Design review: a minibinder against a Sel1 repeat protein

The target is a Sel1 repeat family protein from Comamonadaceae, and the sequence used may be one domain of it.

Target: MQAIAGMNTRTHTGNEQSPEYQNRLGVFYACGPCGETIDAALALKWYLTASCAGYADALWNAGSMLVDGERDIKADPALGLLLIRLAADVFQTSACLYLSRCYETGRFSLPPNPALARYWAKAAYQVENFKSFNHSAELDLIRHHPTVEQYTALPDRS

Starting design, 63 residues: MSELRKEIEEMLEKLIESMGEDGEIIAKFILRVVDRVMELPGDEREEGLEVIKDFIEKLEEES

The site is mostly helical, with a nonpolar surface formed by target L48, C52, A78, L79, L82, L83 and L86, and charged groups at K45, D76, R85 and D89. The binder meets it with helices 2 and 3. All structures and binding effects here come from computation rather than measurement. Mutations are in the binder, and each variant is made from and compared with the reference, the best design so far.

E21L/I25A/E39Q/G48A scores far below the starting design. Binder I25 rests against target K45, and alanine no longer reaches it. A48 fits more closely against target L82 than glycine does, and F29 gains target C52, while positions 21 and 39 make no lasting contact. Shortening I25 may be the cost, but it is not tested separately.

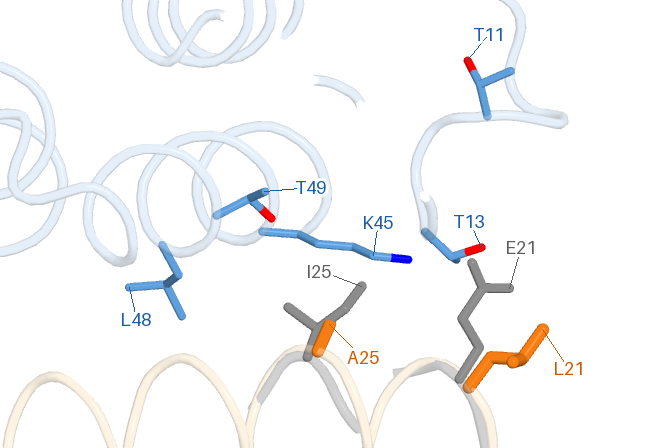
I25A and E21L near target K45, L48 and T49, with old side chains gray, new ones orange and target residues blue. Here and below, any dashes link polar atoms that lie close in one sampled model; the description keeps to bonds found in a majority of the models.

D22Y/F55K is much less likely to bind, by the model, and cannot be placed reliably. Tyrosine gives up the charge that pairs binder D22 with target K45, and lysine replaces the ring covering target L79. Either loss could matter.

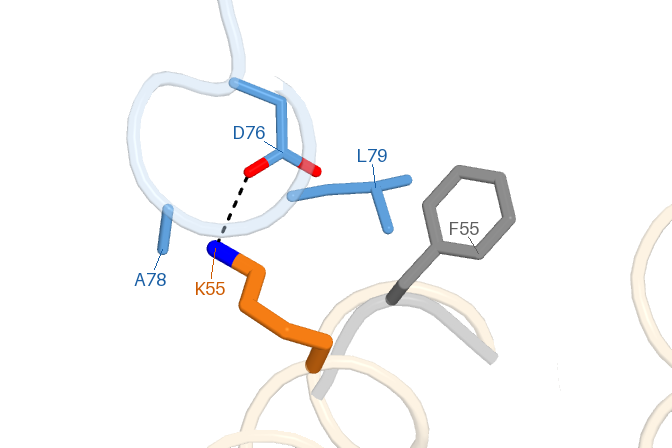
F55K beside target D76, A78 and L79.

K28H/V33A/E39D/L40D also falls far below the reference, with no dependable binding geometry. V33A trims the side chain lying on target L83. Binder L40 grazes target L82, R85 and D89, so aspartate there may put a charge beside both a leucine and another acid.

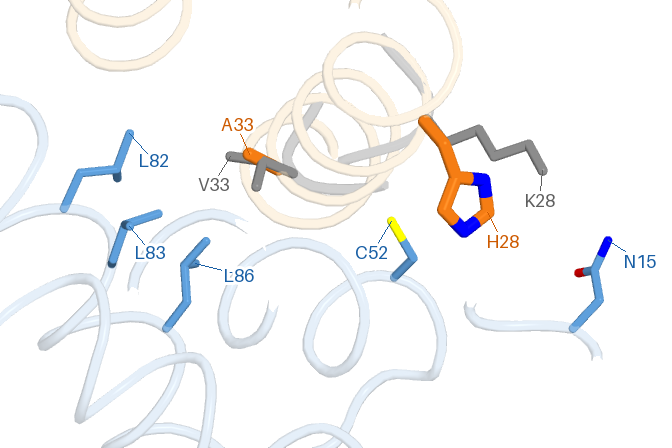
V33A and K28H, overlaid on the reference pose, with target C52, L82, L83 and L86.

With F29M/L40M, the score drops sharply and the placement is uncertain. Binder F29 spans target L48, S51 and L83. Both replacements remain nonpolar, which suggests that shape matters too, perhaps that of the flat, rigid ring.

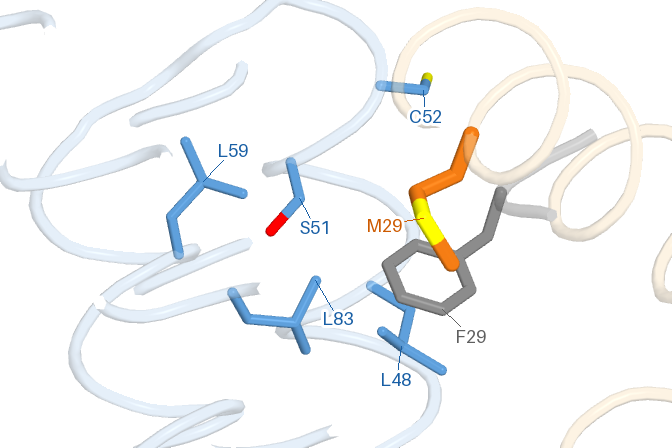
F29M among target L48, S51, C52 and L83.

F29E/R32S/I52L/K58P scores far below the reference and yields no trustworthy complex. It puts an acid in the ring's largely nonpolar seat and alters the residues touching target C52 and L82. Proline removes the salt bridge to target D76 and may also distort helix 3.

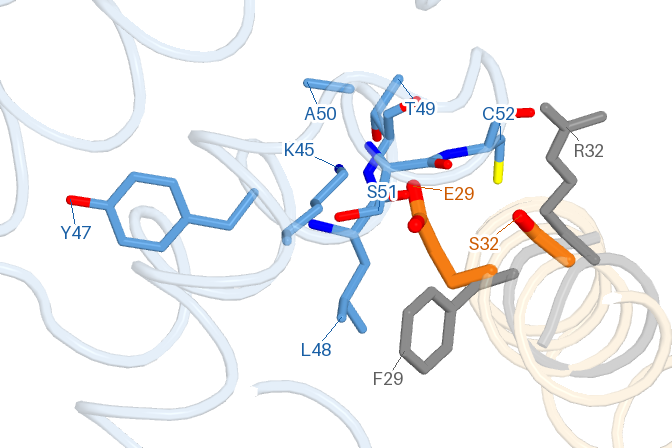
F29E and R32S, overlaid on the reference pose, near target L48, S51 and C52.

For E44S/V51A, the model finds binding much less likely and settles on no pose. Serine cannot keep binder E44's salt bridge to target R85, and alanine offers target A78 and L79 less surface than valine.

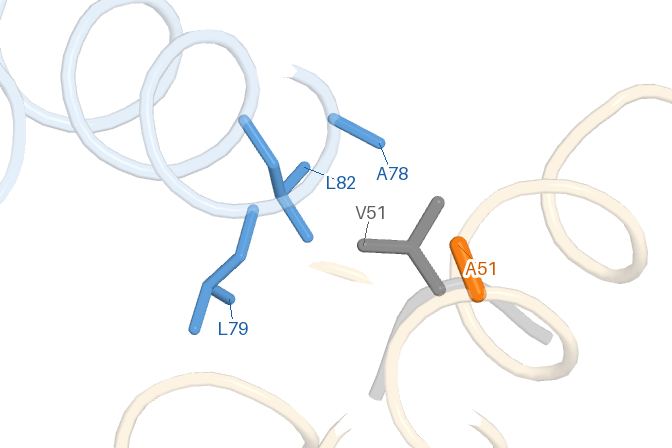
V51A, overlaid on the reference pose, facing target A78, L79 and L82.

R32A/L40W scores above the starting design and becomes the reference. Where leucine only brushed the surface, W40 in the binder's loop lies against target L82, R85 and L86 and hydrogen bonds to D89. Tryptophan suits this border between nonpolar and charged residues, having a broad ring and an NH donor. A32 retains arginine's contact with target C52, and V33 moves from target L83 to L86. W40 is the likelier source of the gain, though the two mutations are not separated.

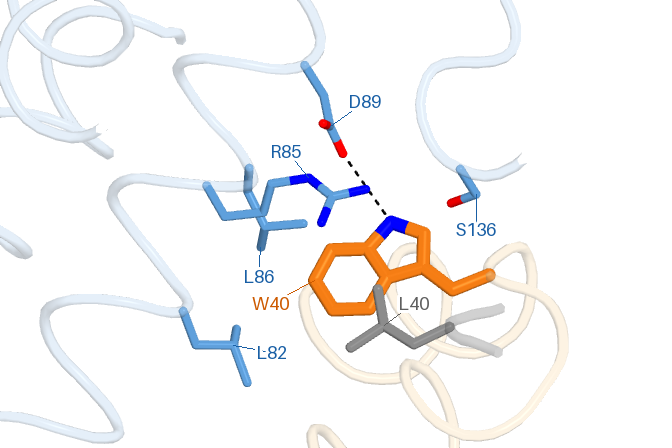
L40W with target L82, R85, L86 and D89.

M11L/R36M/F55Y/L59V is more likely to bind again, by the model, and all four mutations join the reference. Binder R36 touches target L86, whereas M36 also reaches target G54 and L59, plausibly because an uncharged chain settles better among leucines. Y55 keeps a ring on target L79 and adds contact with D76, and V33 returns to target L83. Binder positions 11 and 59 stay off the interface, although effects on the fold cannot be excluded.

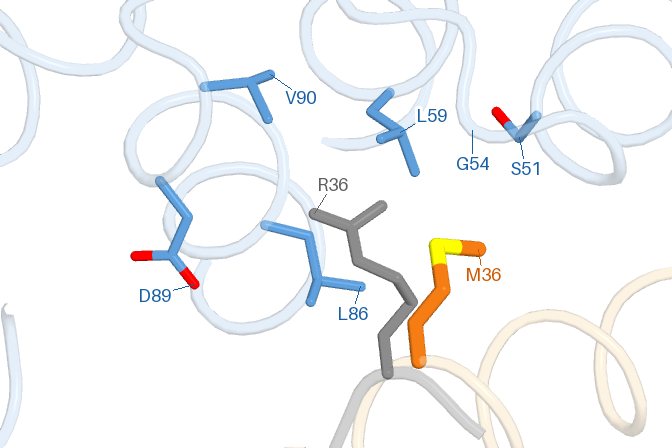
R36M with target G54, L59 and L86.

E21Q/E44W scores about level with the reference, which stays. Binder E44 has a salt bridge to target R85 and a hydrogen bond to S136, and tryptophan trades these for packing against R85 and I142. The binder repositions, P41 leaves target S136, and Q21 skims target Q2. The new packing may offset the lost polar bonds.

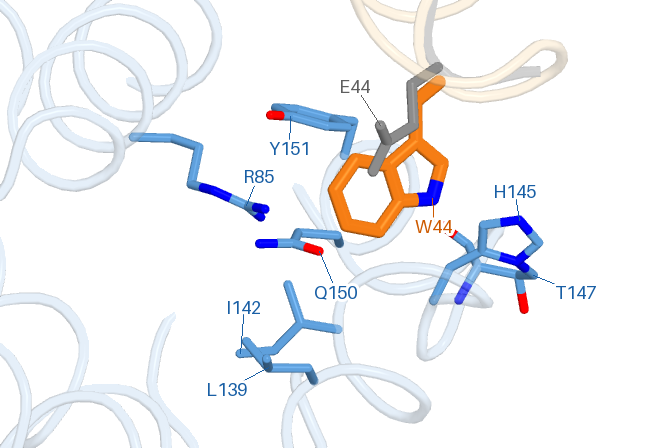
E44W near target R85, L139 and I142.

E44H/E62R likewise leaves the score essentially unchanged and is not kept. H44 gives up both polar bonds for a glancing contact with target R143, and P41 again leaves S136. R62 still touches target K74 but loses glutamate's salt bridge to it. Neither ion pair appears essential in this background.

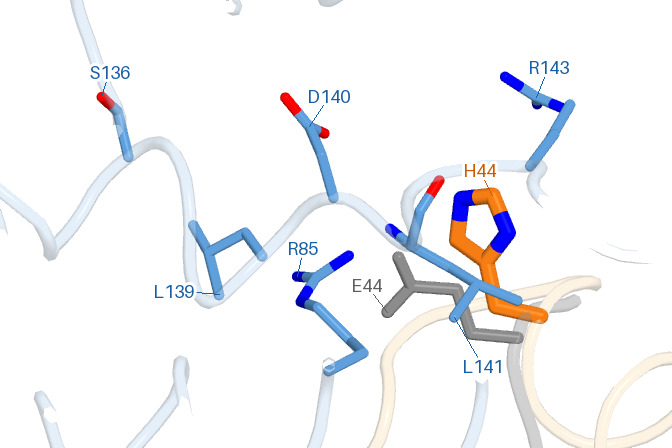
E44H near target R85, S136 and R143.

E21R/F29L/V37M/P41D is far less likely to bind, by the model, which cannot dock it convincingly. Leucine offers target L48, S51 and L83 less surface than the ring. Methionine lengthens the side chain on target L82, and aspartate replaces the loop proline next to S136, so several causes are possible.

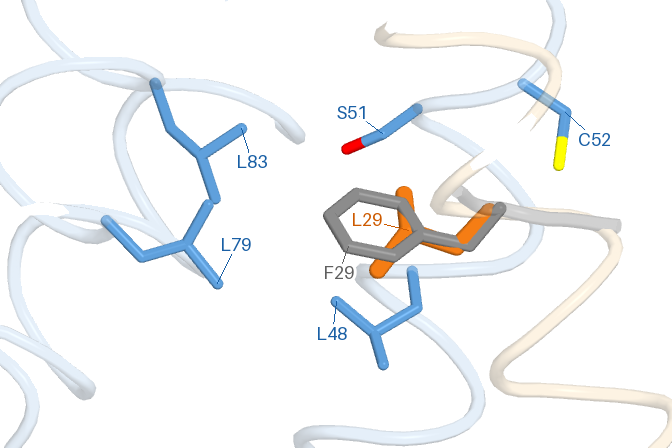
F29L, overlaid on the reference pose, with target L48, S51 and L83.

D22E/E44K/I52Y/K58L lands far below the reference, its position unresolved. It lengthens the acid paired with target K45, places a like charge by R85 and removes the partner of D76. Tyrosine may also crowd target L82, where isoleucine fits.

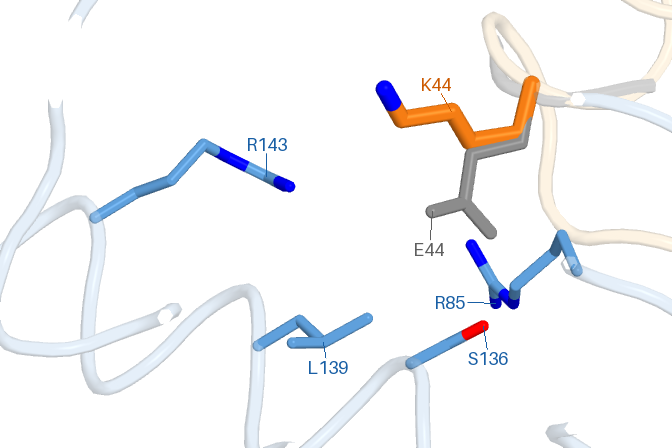
E44K, overlaid on the reference pose, near target R85 and S136.

E3K/L12S/S18K/V51A roughly matches the reference and does not replace it. The helix 1 positions lie away from the interface. A51 holds on to target A78 but loses valine's contacts with L79 and L82. That tolerance suggests the earlier E44S/V51A drop depended on serine, the pairing or the older background.

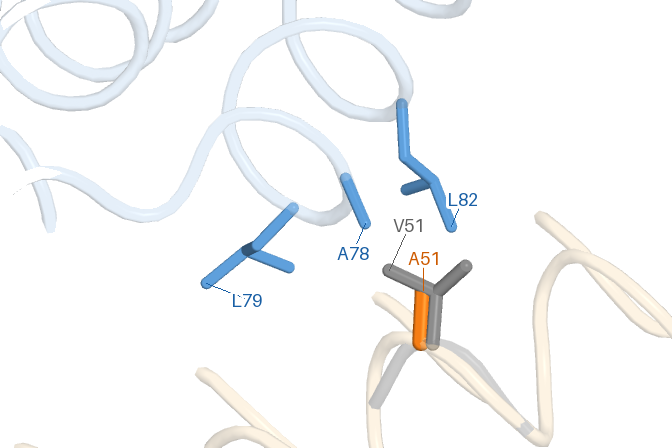
V51A facing target A78, L79 and L82.

K28R/A32I/V51N/I52L scores far below the reference. R28 and I32 both lie against target C52, and L52 keeps target L82. V33 gains target L86, while M36 loses G54 and Y55 loses D76. N51 retains only target A78, just as alanine does, so its lost contacts alone explain little. A polar amide on a nonpolar patch, or added bulk at 32, may be responsible.

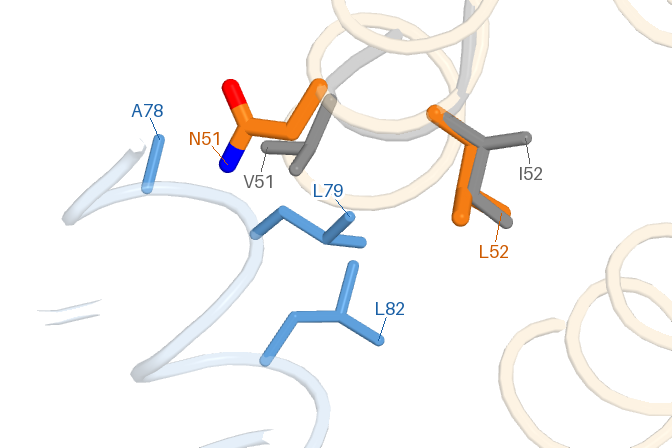
V51N and I52L with target A78, L79 and L82.

By the model, F29D/P41L/Y55R/K58Y is much less likely to bind, and no reliable complex emerges. Charges replace the rings on target L48, L83 and L79, probably a poor match for leucines. The proline beside target S136 and the salt bridge to D76 go too.

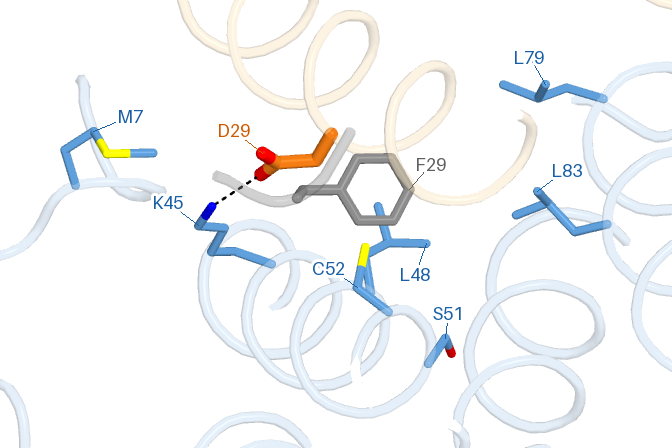
F29D among target L48, S51, L79 and L83.

F29I/A32L/P41T/E44D gives a score far below the reference. I29 reaches the same target residues as phenylalanine and L32 adds L86 to C52, but the binder sits differently. E21 now pairs with target K45, and I25 meets L48 and C52. Meanwhile V33, M36 and V37 lose target L83, G54 and L82 respectively, T41 and D44 make only faint contacts, and the R85 salt bridge disappears. The new contacts apparently do not repay the disturbed central packing.

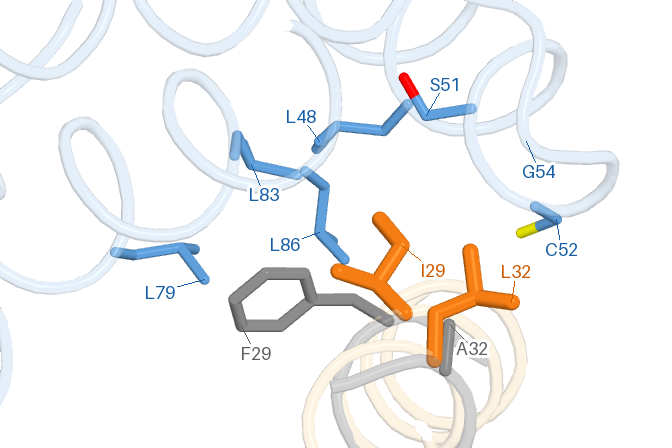
F29I and A32L with target L48, C52, L83 and L86, the old binder overlaid on the new pose.

E21N/F29Y/A32L/E44M also scores far lower, without a credible pose. Tyrosine keeps the ring but may bury a hydroxyl near target L48 and L83. Leucine adds bulk by target C52, and methionine cannot form the R85 salt bridge, so tyrosine cannot be singled out.

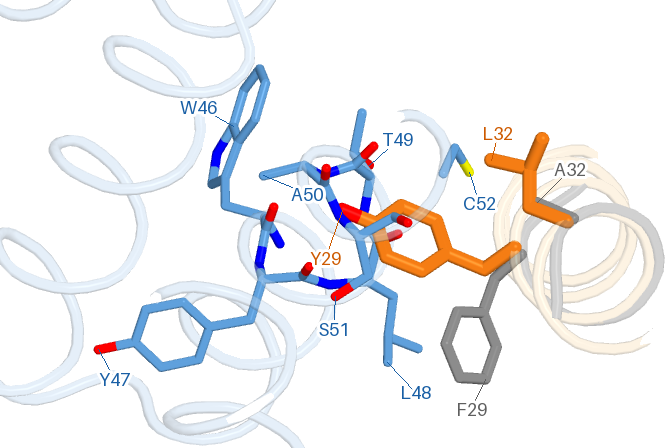
F29Y and A32L, overlaid on the reference pose, near target L48, S51 and C52.

K28N/W40Y is about as likely to bind as the reference, by the model, and is not adopted. N28 remains marginal to target C52. Y40 preserves the contact with target L86 and the hydrogen bond to D89, though it loses L82 and R85, and M36 and E44 let go of target G54 and S136. An aromatic ring with a donor may be enough here.

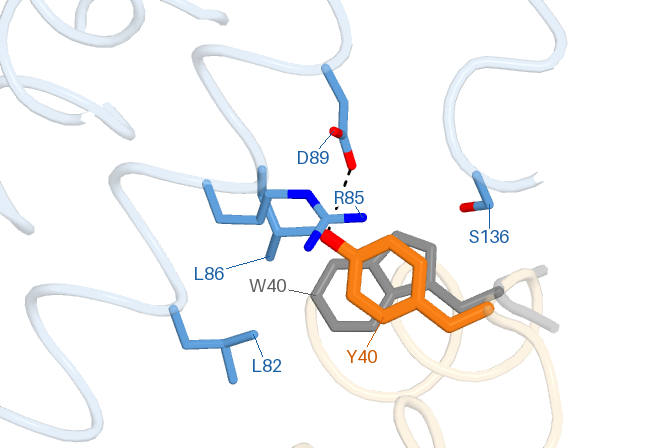
W40Y with target L82, R85, L86 and D89.

Under E21I/I25Y/V33H/G48R, the score falls steeply and the binder has no assured position. Histidine brings a larger, polar group to target L83, and arginine needs room beside L82 where there was only glycine. Tyrosine enlarges a light contact with target K45 and T49. Crowding is a reasonable inference.

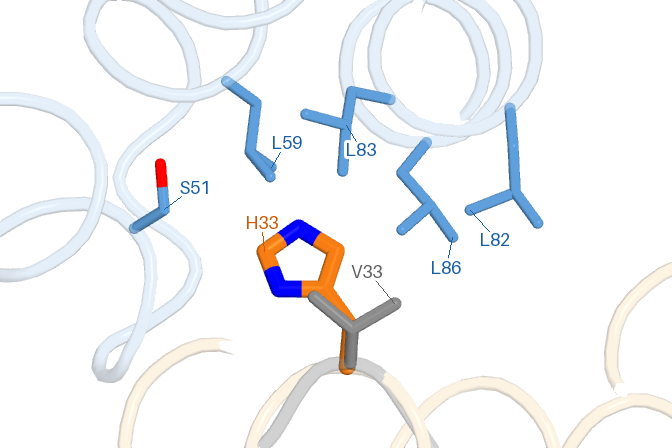
V33H, overlaid on the reference pose, near target L82, L83 and L86.

The best design overall is M11L/R32A/R36M/L40W/F55Y/L59V, which scores above the start and has a confidently predicted interface.

Final design: MSELRKEIEELLEKLIESMGEDGEIIAKFILAVVDMVMEWPGDEREEGLEVIKDYIEKVEEES

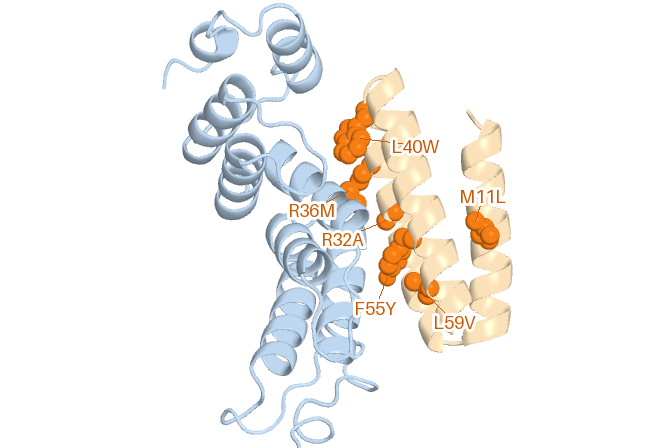
The final complex, target pale blue and binder pale orange, with side chains that differ from the start as orange spheres.

The predictions favor a close nonpolar fit over the target's leucines. Keep binder F29 on target L48, S51 and L83, since every variant replacing it scores far lower, although each carries other mutations. Around it, they favor compact V33 on target L83, V37 and I52 on L82, alanine at 32 by C52, and methionine at 36 reaching G54, L59 and L86. Binder position 40 suits tryptophan or tyrosine, touching target L86 and donating a hydrogen bond to D89. Position 55 suits a ring over target L79, and 51 a small nonpolar residue by A78.

At the rim, binder D22 and K58 are worth keeping opposite target K45 and D76, though neither is tested alone, while E44 and E62 look more negotiable. The modelled results argue against charged or polar groups on the leucine surface, and against added bulk at binder positions 32, 33 and 52.